# Antibody binding to a SiaC family protein

The target is a SiaC family regulatory phosphoprotein domain-containing protein from Betaproteobacteria.

Target sequence (residues named without a prefix): MQALHIPATKETPEVRLDPVNMSFHLSGESYPENAMAFYAPVRASLQSFLESPAVGSGVQAHFNLRYFNSASTKLIRALVGMLQQKAAEGIRIVAHWHHDPDDDMMAEFGADLKDEFDAIEFNLVASETV

Starting Fv (H: for heavy, L: for light, each chain numbered sequentially): VH: QVQLVQSGAEVKKPGSSVKVSCKASGGDFFKYAYHWVRQAPGQGLEWIGRIYQLMDTTNYNQKFKGRATITADKSTSTAYMELSSLRSEDTAVYYCARGRTPSSYYLAYWGQGTLVTVSS VL: QIQLTQSPSSLSASVGDRVTITCSASSSVRRMYWYQQKPGKAPKAWIYYTNKLQSGVPSRFSGSGSGTDYTLTISSLQPEDFATYYCQQGRYGILTFGGGTKVEIK

Computed backbone of the complex, before any changes:
């Protein structure tokens, strides 16, 4: 099982998949020109990670996105759906959705994910951006 | 610093159209949603709609759907609100506003307002 | 779309009084925003996320509430607090304002 680290760019988030800490991180801004091309390796790596027996100890997921475009929305939701599938199988999945307190769309998107993906221990975390 | 500077007051006849501009400075114009709010004399605040270029969406209060058109010009960092088929009831101060974050519904920054007077 | 009813529509109070303004939503909302407006001026952002004060807002102001019922409170009214206060919500991306509460100093 391999670690993954994609550094952030101006238009794409940082991605970390840490098999030592059993954690997944998606942070920054997401409006890539080709969202499918950016997220394809992310999805493939997350799928491989979630198929490992090591996930039996539980998985932590951290989403700290300042903003993202409509194309990214669908792909981010798909990543959370992969976590939901494992959570429904009995694996403990804890997710943290970070949002600025006064960013209503980001907060609503997180709340909608929490309501839709109810097998995940999904936490909404309000924190101010700098 | 964020500043929203609106076009000047206008006097219009019933049945015509008005287009109010809002030039933004001090931020990433493309990434933020821009809102339009009006206030008739002695009345409360009324949201007209917003444009959110990053999400490629425009949303309207149902009351104004079909009459209001909100657009933006990235090259000049300017948002526009056009209201057609004007009536005397459309006499109001028209404000543009923006949040502190790109998709906030909390309107932290306001333009100075544009008085539109509709009279025969 | 969600209607907001502010109460009272106007009030008159003395310096030092505790003032409470209510905002009632026609269906549940996740948070409430408040604006202060003085005559001839654009509204000022005042309270966000139900209970957080905009920078520069005096600590005598507070906000609270959840679901359909929200309040703005001024613990000790000052002469500079003479203004109209508006609540606002934006659930489902459609913004609505309350009708306003005009606060007058006796």
């Amino acid at each position: 099982m391999q670690a993954l680290h994609i550094p952030a760019t101006k238009e794409t988030p940082e991605v970390r998949l840490d098999p030592v800490n059993m954690s997944f991180h998606l942070s920054g801004e997401s409006y890539p020109e080709n969202a499918m091309a950016f997220y394809a390796p992310v999805r493939a790596s997350l799928q491989s990670f979630l198929e490992s027996p090591a996930v039996g100890s539980g998985v932590q997921a951290h989403f700290n996105l300042r903003y993202f475009n409509s194309a990214s929305t669908k792909l981010i939701r798909a990543l959370v759906g992969m976590l939901q599938q494992k959570a429904a199988e009995g694996i403990r999945i804890v997710a943290h959705w970070h949002h600025d307190p006064d960013d209503d769309m980001m907060a609503e998107f997180g709340a909608d994910l929490k309501d839709e993906f109810d097998a995940i221990e999904f936490n909404l975390v309000a924190s101010e951006t700098v | 610093q964020v500043q929203l500077v609106q076009s000047g007051a206008e006097v219009k006849k019933p049945g015509s159209s008005v287009k109010v501009s809002c030039k933004a400075s001090g931020g990433d114009f493309f990434k933020y949603a821009y809102h339009w709010v009006r206030q008739a004399p002695g009345q409360g605040l009324e949201w007209i709609g917003r444009i959110y270029q990053l999400m490629d969406t425009t949303n309207y209060n149902q009351k104004f759907k079909g009459r209001a058109t909100i657009t933006a010009d990235k090259s000049t960092s300017t948002a526009y609100m056009e209201l057609s088929s004007l009536r005397s009831e459309d006499t109001a101060v028209y404000y543009c506003a923006r949040g502190r974050t790109p998709s906030s519904y909390y309107l932290a920054y306001w333009g100075q307002g544009t008085l539109v007077t509709v009279s025969s | 779309q969600i209607q907001l009813t502010q109460s009272p529509s106007s009030l008159s109070a003395s310096v030092g009084d505790r003032v409470t303004i209510t905002c009632s939503a026609s269906s549940s909302v996740r948070r409430m925003y408040w604006y202060q407006q003085k005559p001839g001026k654009a509204p000022k952002a005042w309270i966000y996320y139900t209970n957080k004060l905009q920078s520069g807002v005096p600590s005598r102001f507070s906000g609270s509430g959840s679901g359909t019922d929200y309040t703005l409170t001024i613990s000790s009214l000052q002469p500079e607090d003479f203004a109209t206060y508006y609540c606002q919500q934006g659930r489902y991306g459609i913004l609505t304002f309350g009708g306003g509460t005009k606060v007058e100093i006796k």

Every structure and outcome here reflects a computational prediction, not a laboratory measurement.

## The heavy-chain loops and light-chain rim

For the H:K31V/H:R100H mutant, the predicted strength of binding persists. H:Val31 still rests against Tyr67 but lacks lysine's salt bridge to Glu29 and hydrogen bonds to Tyr31 and Tyr67. H:His100 trades salt bridges with Asp100 and Asp102 for packing against Asp102. New contacts from H:Thr101 to Asp102 may compensate. The starting design remains the parent, meaning the best design so far.

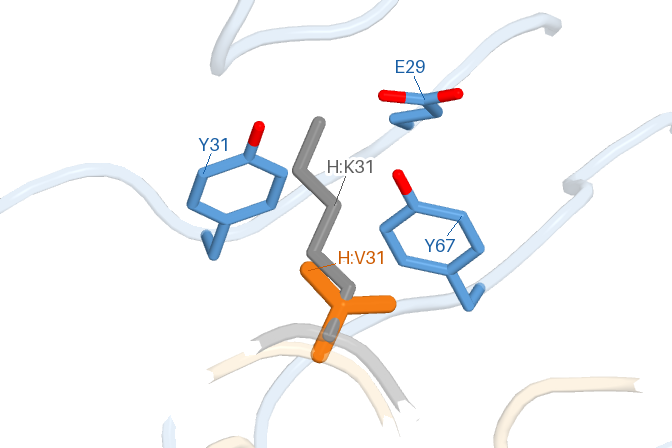
H:K31V near Glu29, Tyr31 and Tyr67, with the old side chain gray, the new one orange and target residues blue. The close-ups each come from a single predicted structure, whose polar contacts are dashed; a bond that most other predictions lack is treated as absent in the text.

The L:K52M/L:G90N mutant is predicted to bind far less tightly than the parent. L:Lys52 originally lies against Pro101, and L:Gly90 grazes Glu108. The mutant cannot be placed reliably, so contacts do not explain the drop, though replacing glycine may strain CDR-L3.

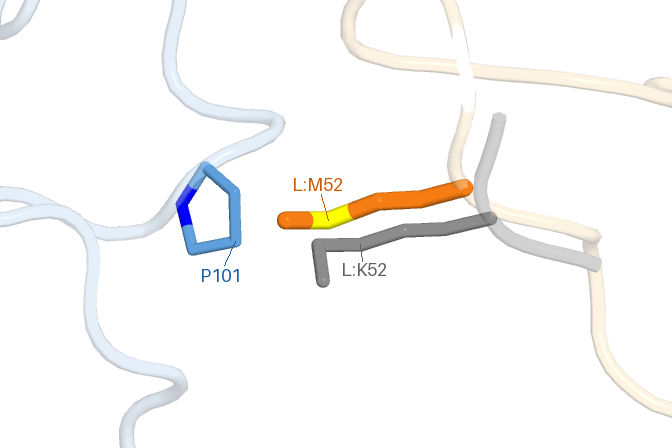
L:K52M beside target Pro101.

H:K31G/H:Y105D is predicted to reduce affinity sharply, leaving no dependable bound structure. Glycine removes the side chain that reaches Glu29, Tyr31 and Tyr67. Aspartate puts a negative charge where H:Tyr105 meets Asp104 and Glu108, so repulsion plausibly contributes.

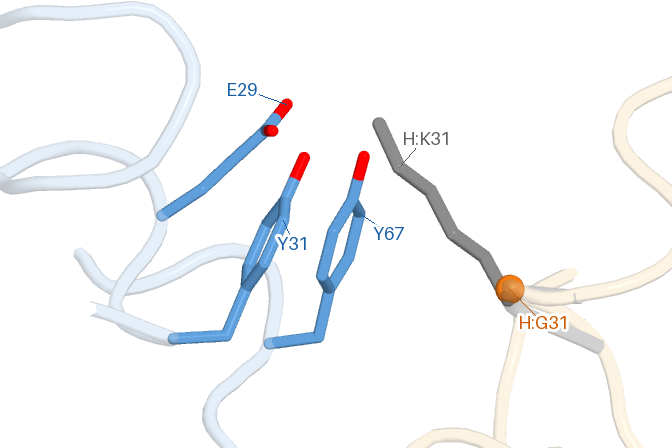
H:K31G laid onto the parent's pose, with Glu29, Tyr31 and Tyr67.

Consider H:T101R/H:S103N, which tends to leave modelled binding alone. H:Arg101 exchanges threonine's hydrogen bond to Asp103 for a salt bridge to Asp100. H:Asn103 keeps serine's bonds to Asp103 and the Met105 backbone, adding a backbone bond to Asp104. Gains and losses may balance, and the parent stays.

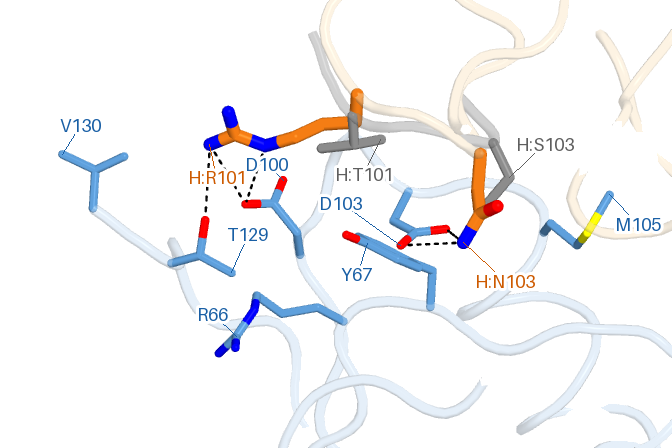
H:T101R/H:S103N among Tyr67, Asp100, Asp103 and Met105.

For H:K31R/H:Y105P, computed binding strength shrinks greatly, and the binder's placement becomes uncertain. Arginine keeps the charge that faces Glu29. Proline removes the ring lying against Asp104, restricts the backbone and cannot donate a backbone hydrogen bond, making it the likelier, though unproven, cause.

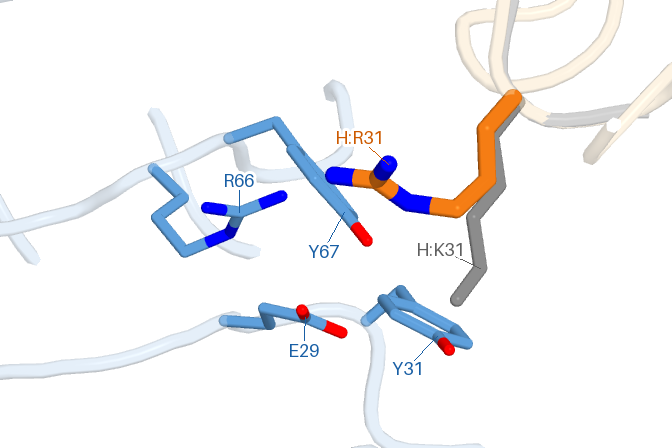
H:K31R laid onto the parent's pose, near Glu29, Tyr31, Arg66 and Tyr67.

The L:R91D/L:Y92S mutant is expected to bind about as tightly as the parent, which is retained. Position L:91 only brushes Glu108 with either charge. Position L:92 bonds to Glu108 through its backbone before and after, which may be why serine can replace tyrosine.

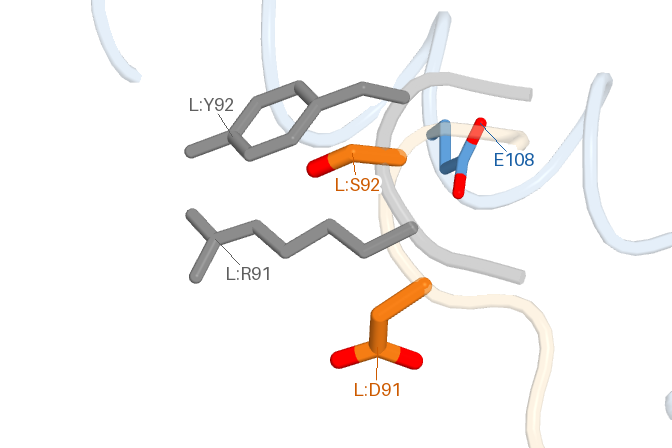
L:R91D/L:Y92S beside target Glu108.

## The acidic stretch from Asp100 to Asp104 and its neighbours

H:T101R/L:Y33R is predicted to enhance affinity and becomes the parent. H:Arg101 replaces threonine's bond to Asp103 with a salt bridge to Asp100 and a hydrogen bond to the Thr129 backbone. L:Arg33 turns tyrosine's hydrogen bond with Asp104 into a salt bridge, while L:Arg30 and L:Arg31 gain bridges to Asp112 and Glu108, respectively. Positive charge appears to suit this acidic surface. H:T101R brings no gain alongside H:S103N, which points toward L:Y33R without isolating it.

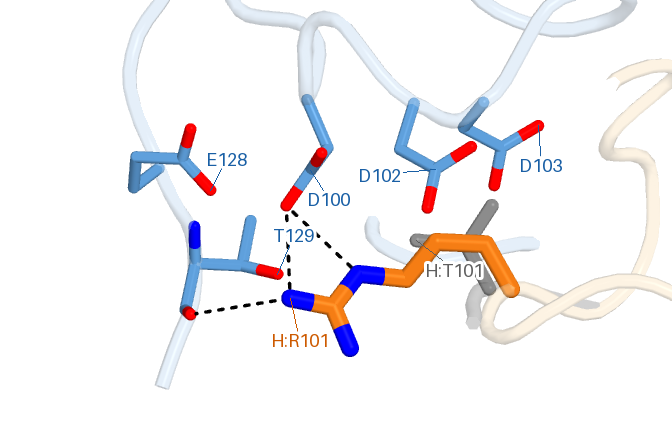
H:T101R with Asp100, Asp102, Asp103, Glu128 and Thr129.

Consider H:K31R/H:Y105P on this new parent, where it again worsens predicted binding greatly. No trustworthy pose shows what becomes of the contacts with Glu29 and Asp104. If proline distorts CDR-H3, the added salt bridges apparently cannot make up for it.

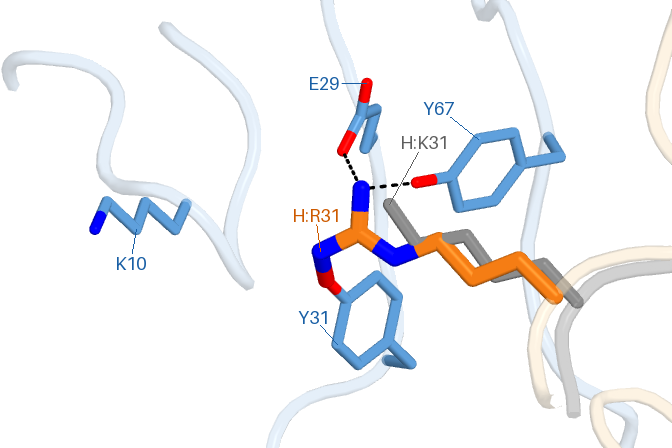
H:K31R near Lys10, Glu29, Tyr31 and Tyr67.

For L:R30K/L:Y49S, predicted binding strength grows, and both edits are carried forward. L:Tyr49 leans on Pro101 and Ala126, whereas L:Ser49 sits against Asp102 and bonds to it through its own backbone. L:Arg31 also gains contacts with Pro101 and Asp102, so the smaller residue may let this loop settle closer. L:Lys30 holds no steady contact, suggesting that arginine's bridges to Glu108, Asp112 and Asp115 are dispensable here.

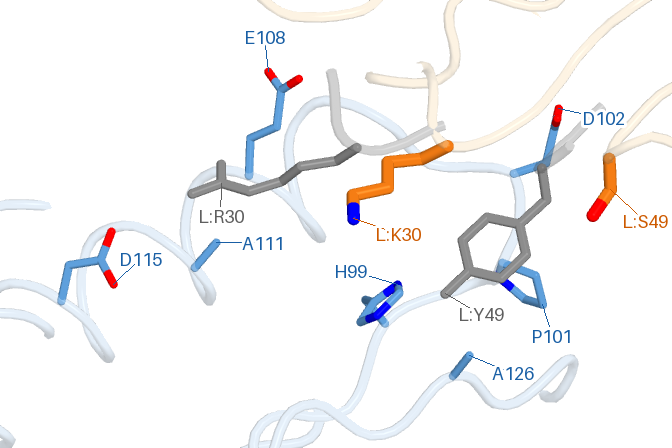
L:R30K/L:Y49S with Pro101, Asp102, Glu108, Ala111, Asp115 and Ala126.

The H:P102I/L:R33I mutant is modelled as binding far less tightly than the parent, with no reliable pose. Isoleucine cannot reproduce the salt bridges from L:Arg33 to Asp102 and Asp104. Losing H:Pro102, which rests on Tyr67, may also loosen CDR-H3, so either edit could be responsible.

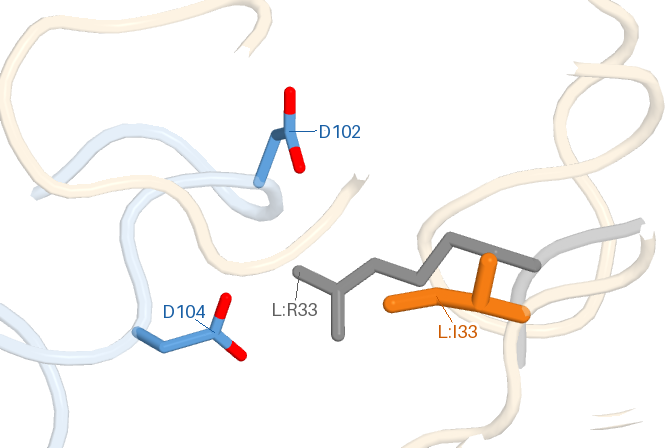
L:R33I beside Asp102 and Asp104.

## The surface around Met105 and Tyr67

H:Y105W/L:G93Y is predicted to reduce affinity. H:Trp105 keeps tyrosine's packing against Asp104 and adds a backbone hydrogen bond. L:Tyr93 only skims Met105 and Glu108, little more than glycine does, and L:Ser49 loses its packing against Asp102. The added bulk may shift the fit without filling useful space.

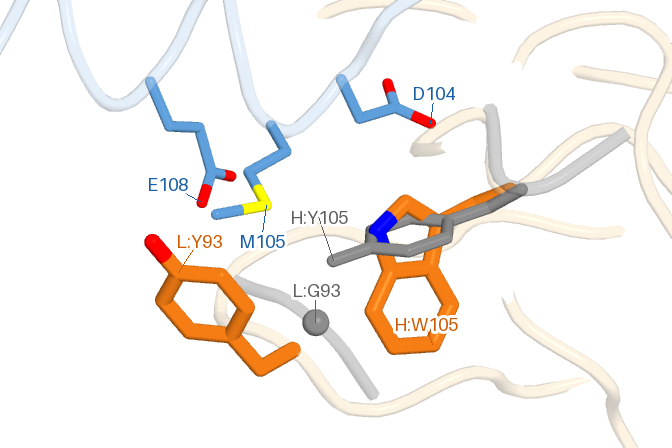
H:Y105W/L:G93Y near Asp104, Met105 and Glu108.

Consider H:Y105F/L:R31V, which worsens computed binding. H:Phe105 stays against Asp104 and also reaches Met105. L:Val31, however, lacks arginine's salt bridge to Asp104 and hydrogen bond to the Pro101 backbone, and L:Ser49 lets go of Asp102. These polar losses probably outweigh the extra packing.

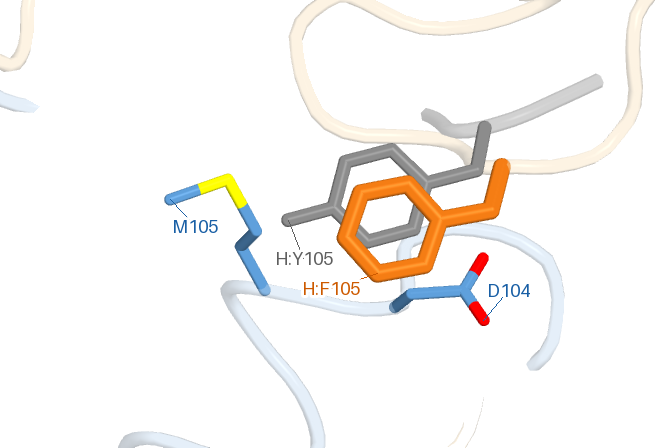
H:Y105F beside Asp104 and Met105.

For H:Y105S/L:S49Y, the expected strength of binding shrinks. H:Ser105 hardly reaches Asp104, where tyrosine packs. The restored L:Tyr49 returns to Pro101 in place of Asp102, and L:Arg31 and L:Arg33 lose hydrogen bonds to that loop's backbone. This fits a preference for a small residue at L:49, although both edits may contribute.

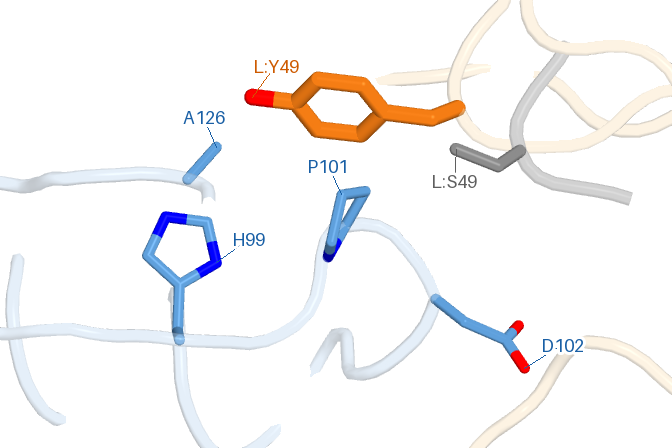
L:S49Y with His99, Pro101, Asp102 and Ala126.

The H:L54T/H:Y106F mutant is predicted to bind less tightly than the parent. H:Leu54 nestles against Tyr31, Phe68 and Asn69. Threonine loses Tyr31 and Phe68 while gaining Tyr67 and a backbone bond to Ser70. Position H:106 scarcely meets Asp102 with either ring, so poorer hydrophobic packing at H:54 is the likelier explanation.

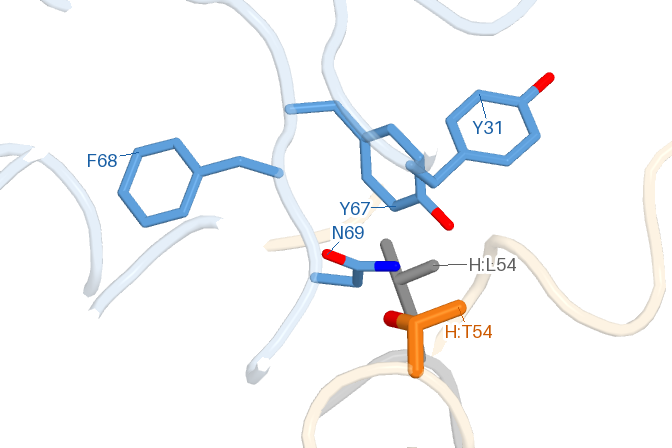
H:L54T among Tyr31, Tyr67, Phe68 and Asn69.

## CDR-H3 and CDR-L1 at Asp102 and Asp104

H:R100Y/H:Y105N is predicted to preserve affinity, and the parent is unchanged. H:Tyr100 gives up arginine's bridge to Asp100 and finds no lasting partner. H:Asn105 replaces ring packing with a hydrogen bond to Asp104, and H:Arg101 gains one to the Thr129 backbone. Together these may offset the loss.

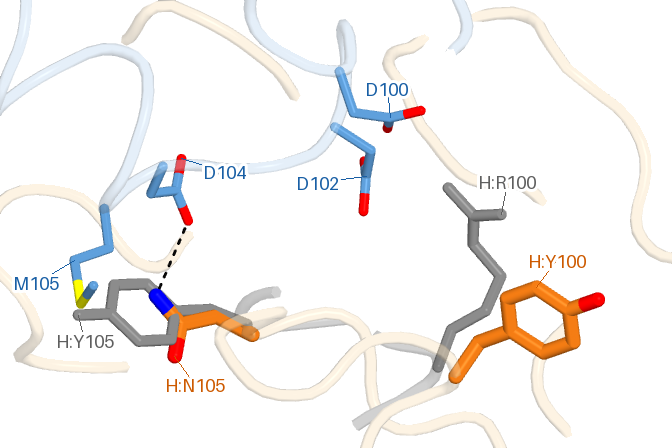
H:R100Y/H:Y105N with Asp100, Asp102, Asp104 and Met105.

Consider H:Y106N/L:R33K, which improves modelled binding and becomes the parent. H:Asn106 hydrogen-bonds to Asp102, which tyrosine only grazes. L:Lys33 keeps the bridge to Asp104 but drops arginine's contacts with Asp102, while H:Arg100 switches from Asp100 to Asp102. The heavy chain thus takes on more of the contact with Asp102, perhaps with better geometry.

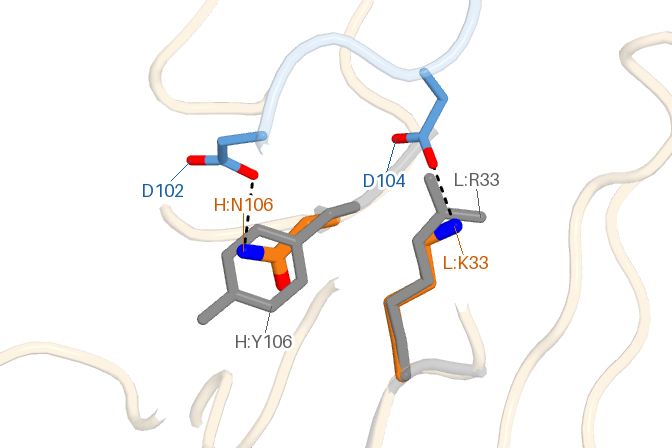
H:Y106N/L:R33K near Asp102 and Asp104, with the old binder laid onto the new pose.

## The whole interface

This last mutant is the best design overall and is predicted to bind far better than the start. Relative to the start, it carries H:T101R/H:Y106N/L:R30K/L:Y33K/L:Y49S.

Final sequence: VH: QVQLVQSGAEVKKPGSSVKVSCKASGGDFFKYAYHWVRQAPGQGLEWIGRIYQLMDTTNYNQKFKGRATITADKSTSTAYMELSSLRSEDTAVYYCARGRRPSSYNLAYWGQGTLVTVSS VL: QIQLTQSPSSLSASVGDRVTITCSASSSVKRMKWYQQKPGKAPKAWIYSTNKLQSGVPSRFSGSGSGTDYTLTISSLQPEDFATYYCQQGRYGILTFGGGTKVEIK

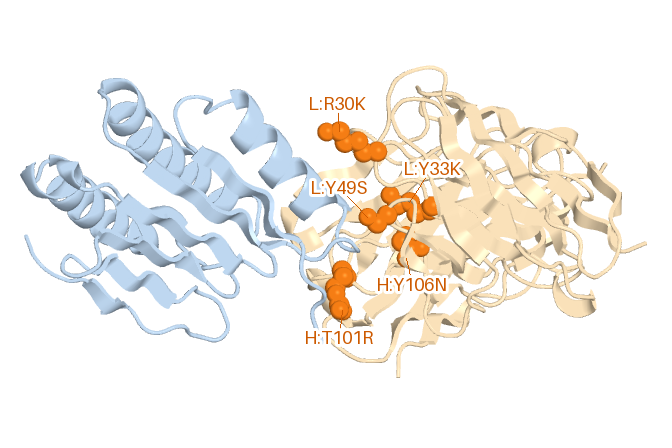
The final complex, with the target pale blue, the binder pale orange and side chains that differ from the start as orange spheres.

The predictions favor positive charges and hydrogen-bond donors around the target's acidic stretch. H:Arg101 meets Asp100, while L:Arg31 and a lysine or arginine at L:33 meet Asp104. The short polar residues H:Ser104 and H:Asn106 bond to Asp102, and H:Ser103 holds Asp103 and the Met105 backbone. A small residue at L:49 appears to leave room for this loop. Placement seems to matter more than total charge, since the salt bridges from H:31, H:100 and L:30 can each be lost in some pairing without a predicted penalty.

Beside the acidic stretch, the favored designs keep hydrophobic packing: H:Leu54 and H:Pro102 against the Tyr67 patch, and H:Tyr52 and H:Met55 against Met105. Tyrosine remains the safest choice at H:105, with asparagine tolerated in one pairing.

Because every mutant combines edits, advice about any single position is an inference. With that limit, the predictions argue against aspartate or proline at H:105, hydrophobic replacements at L:31 and L:33, a shorter polar residue at H:54, and larger side chains in place of L:Gly90 or L:Gly93.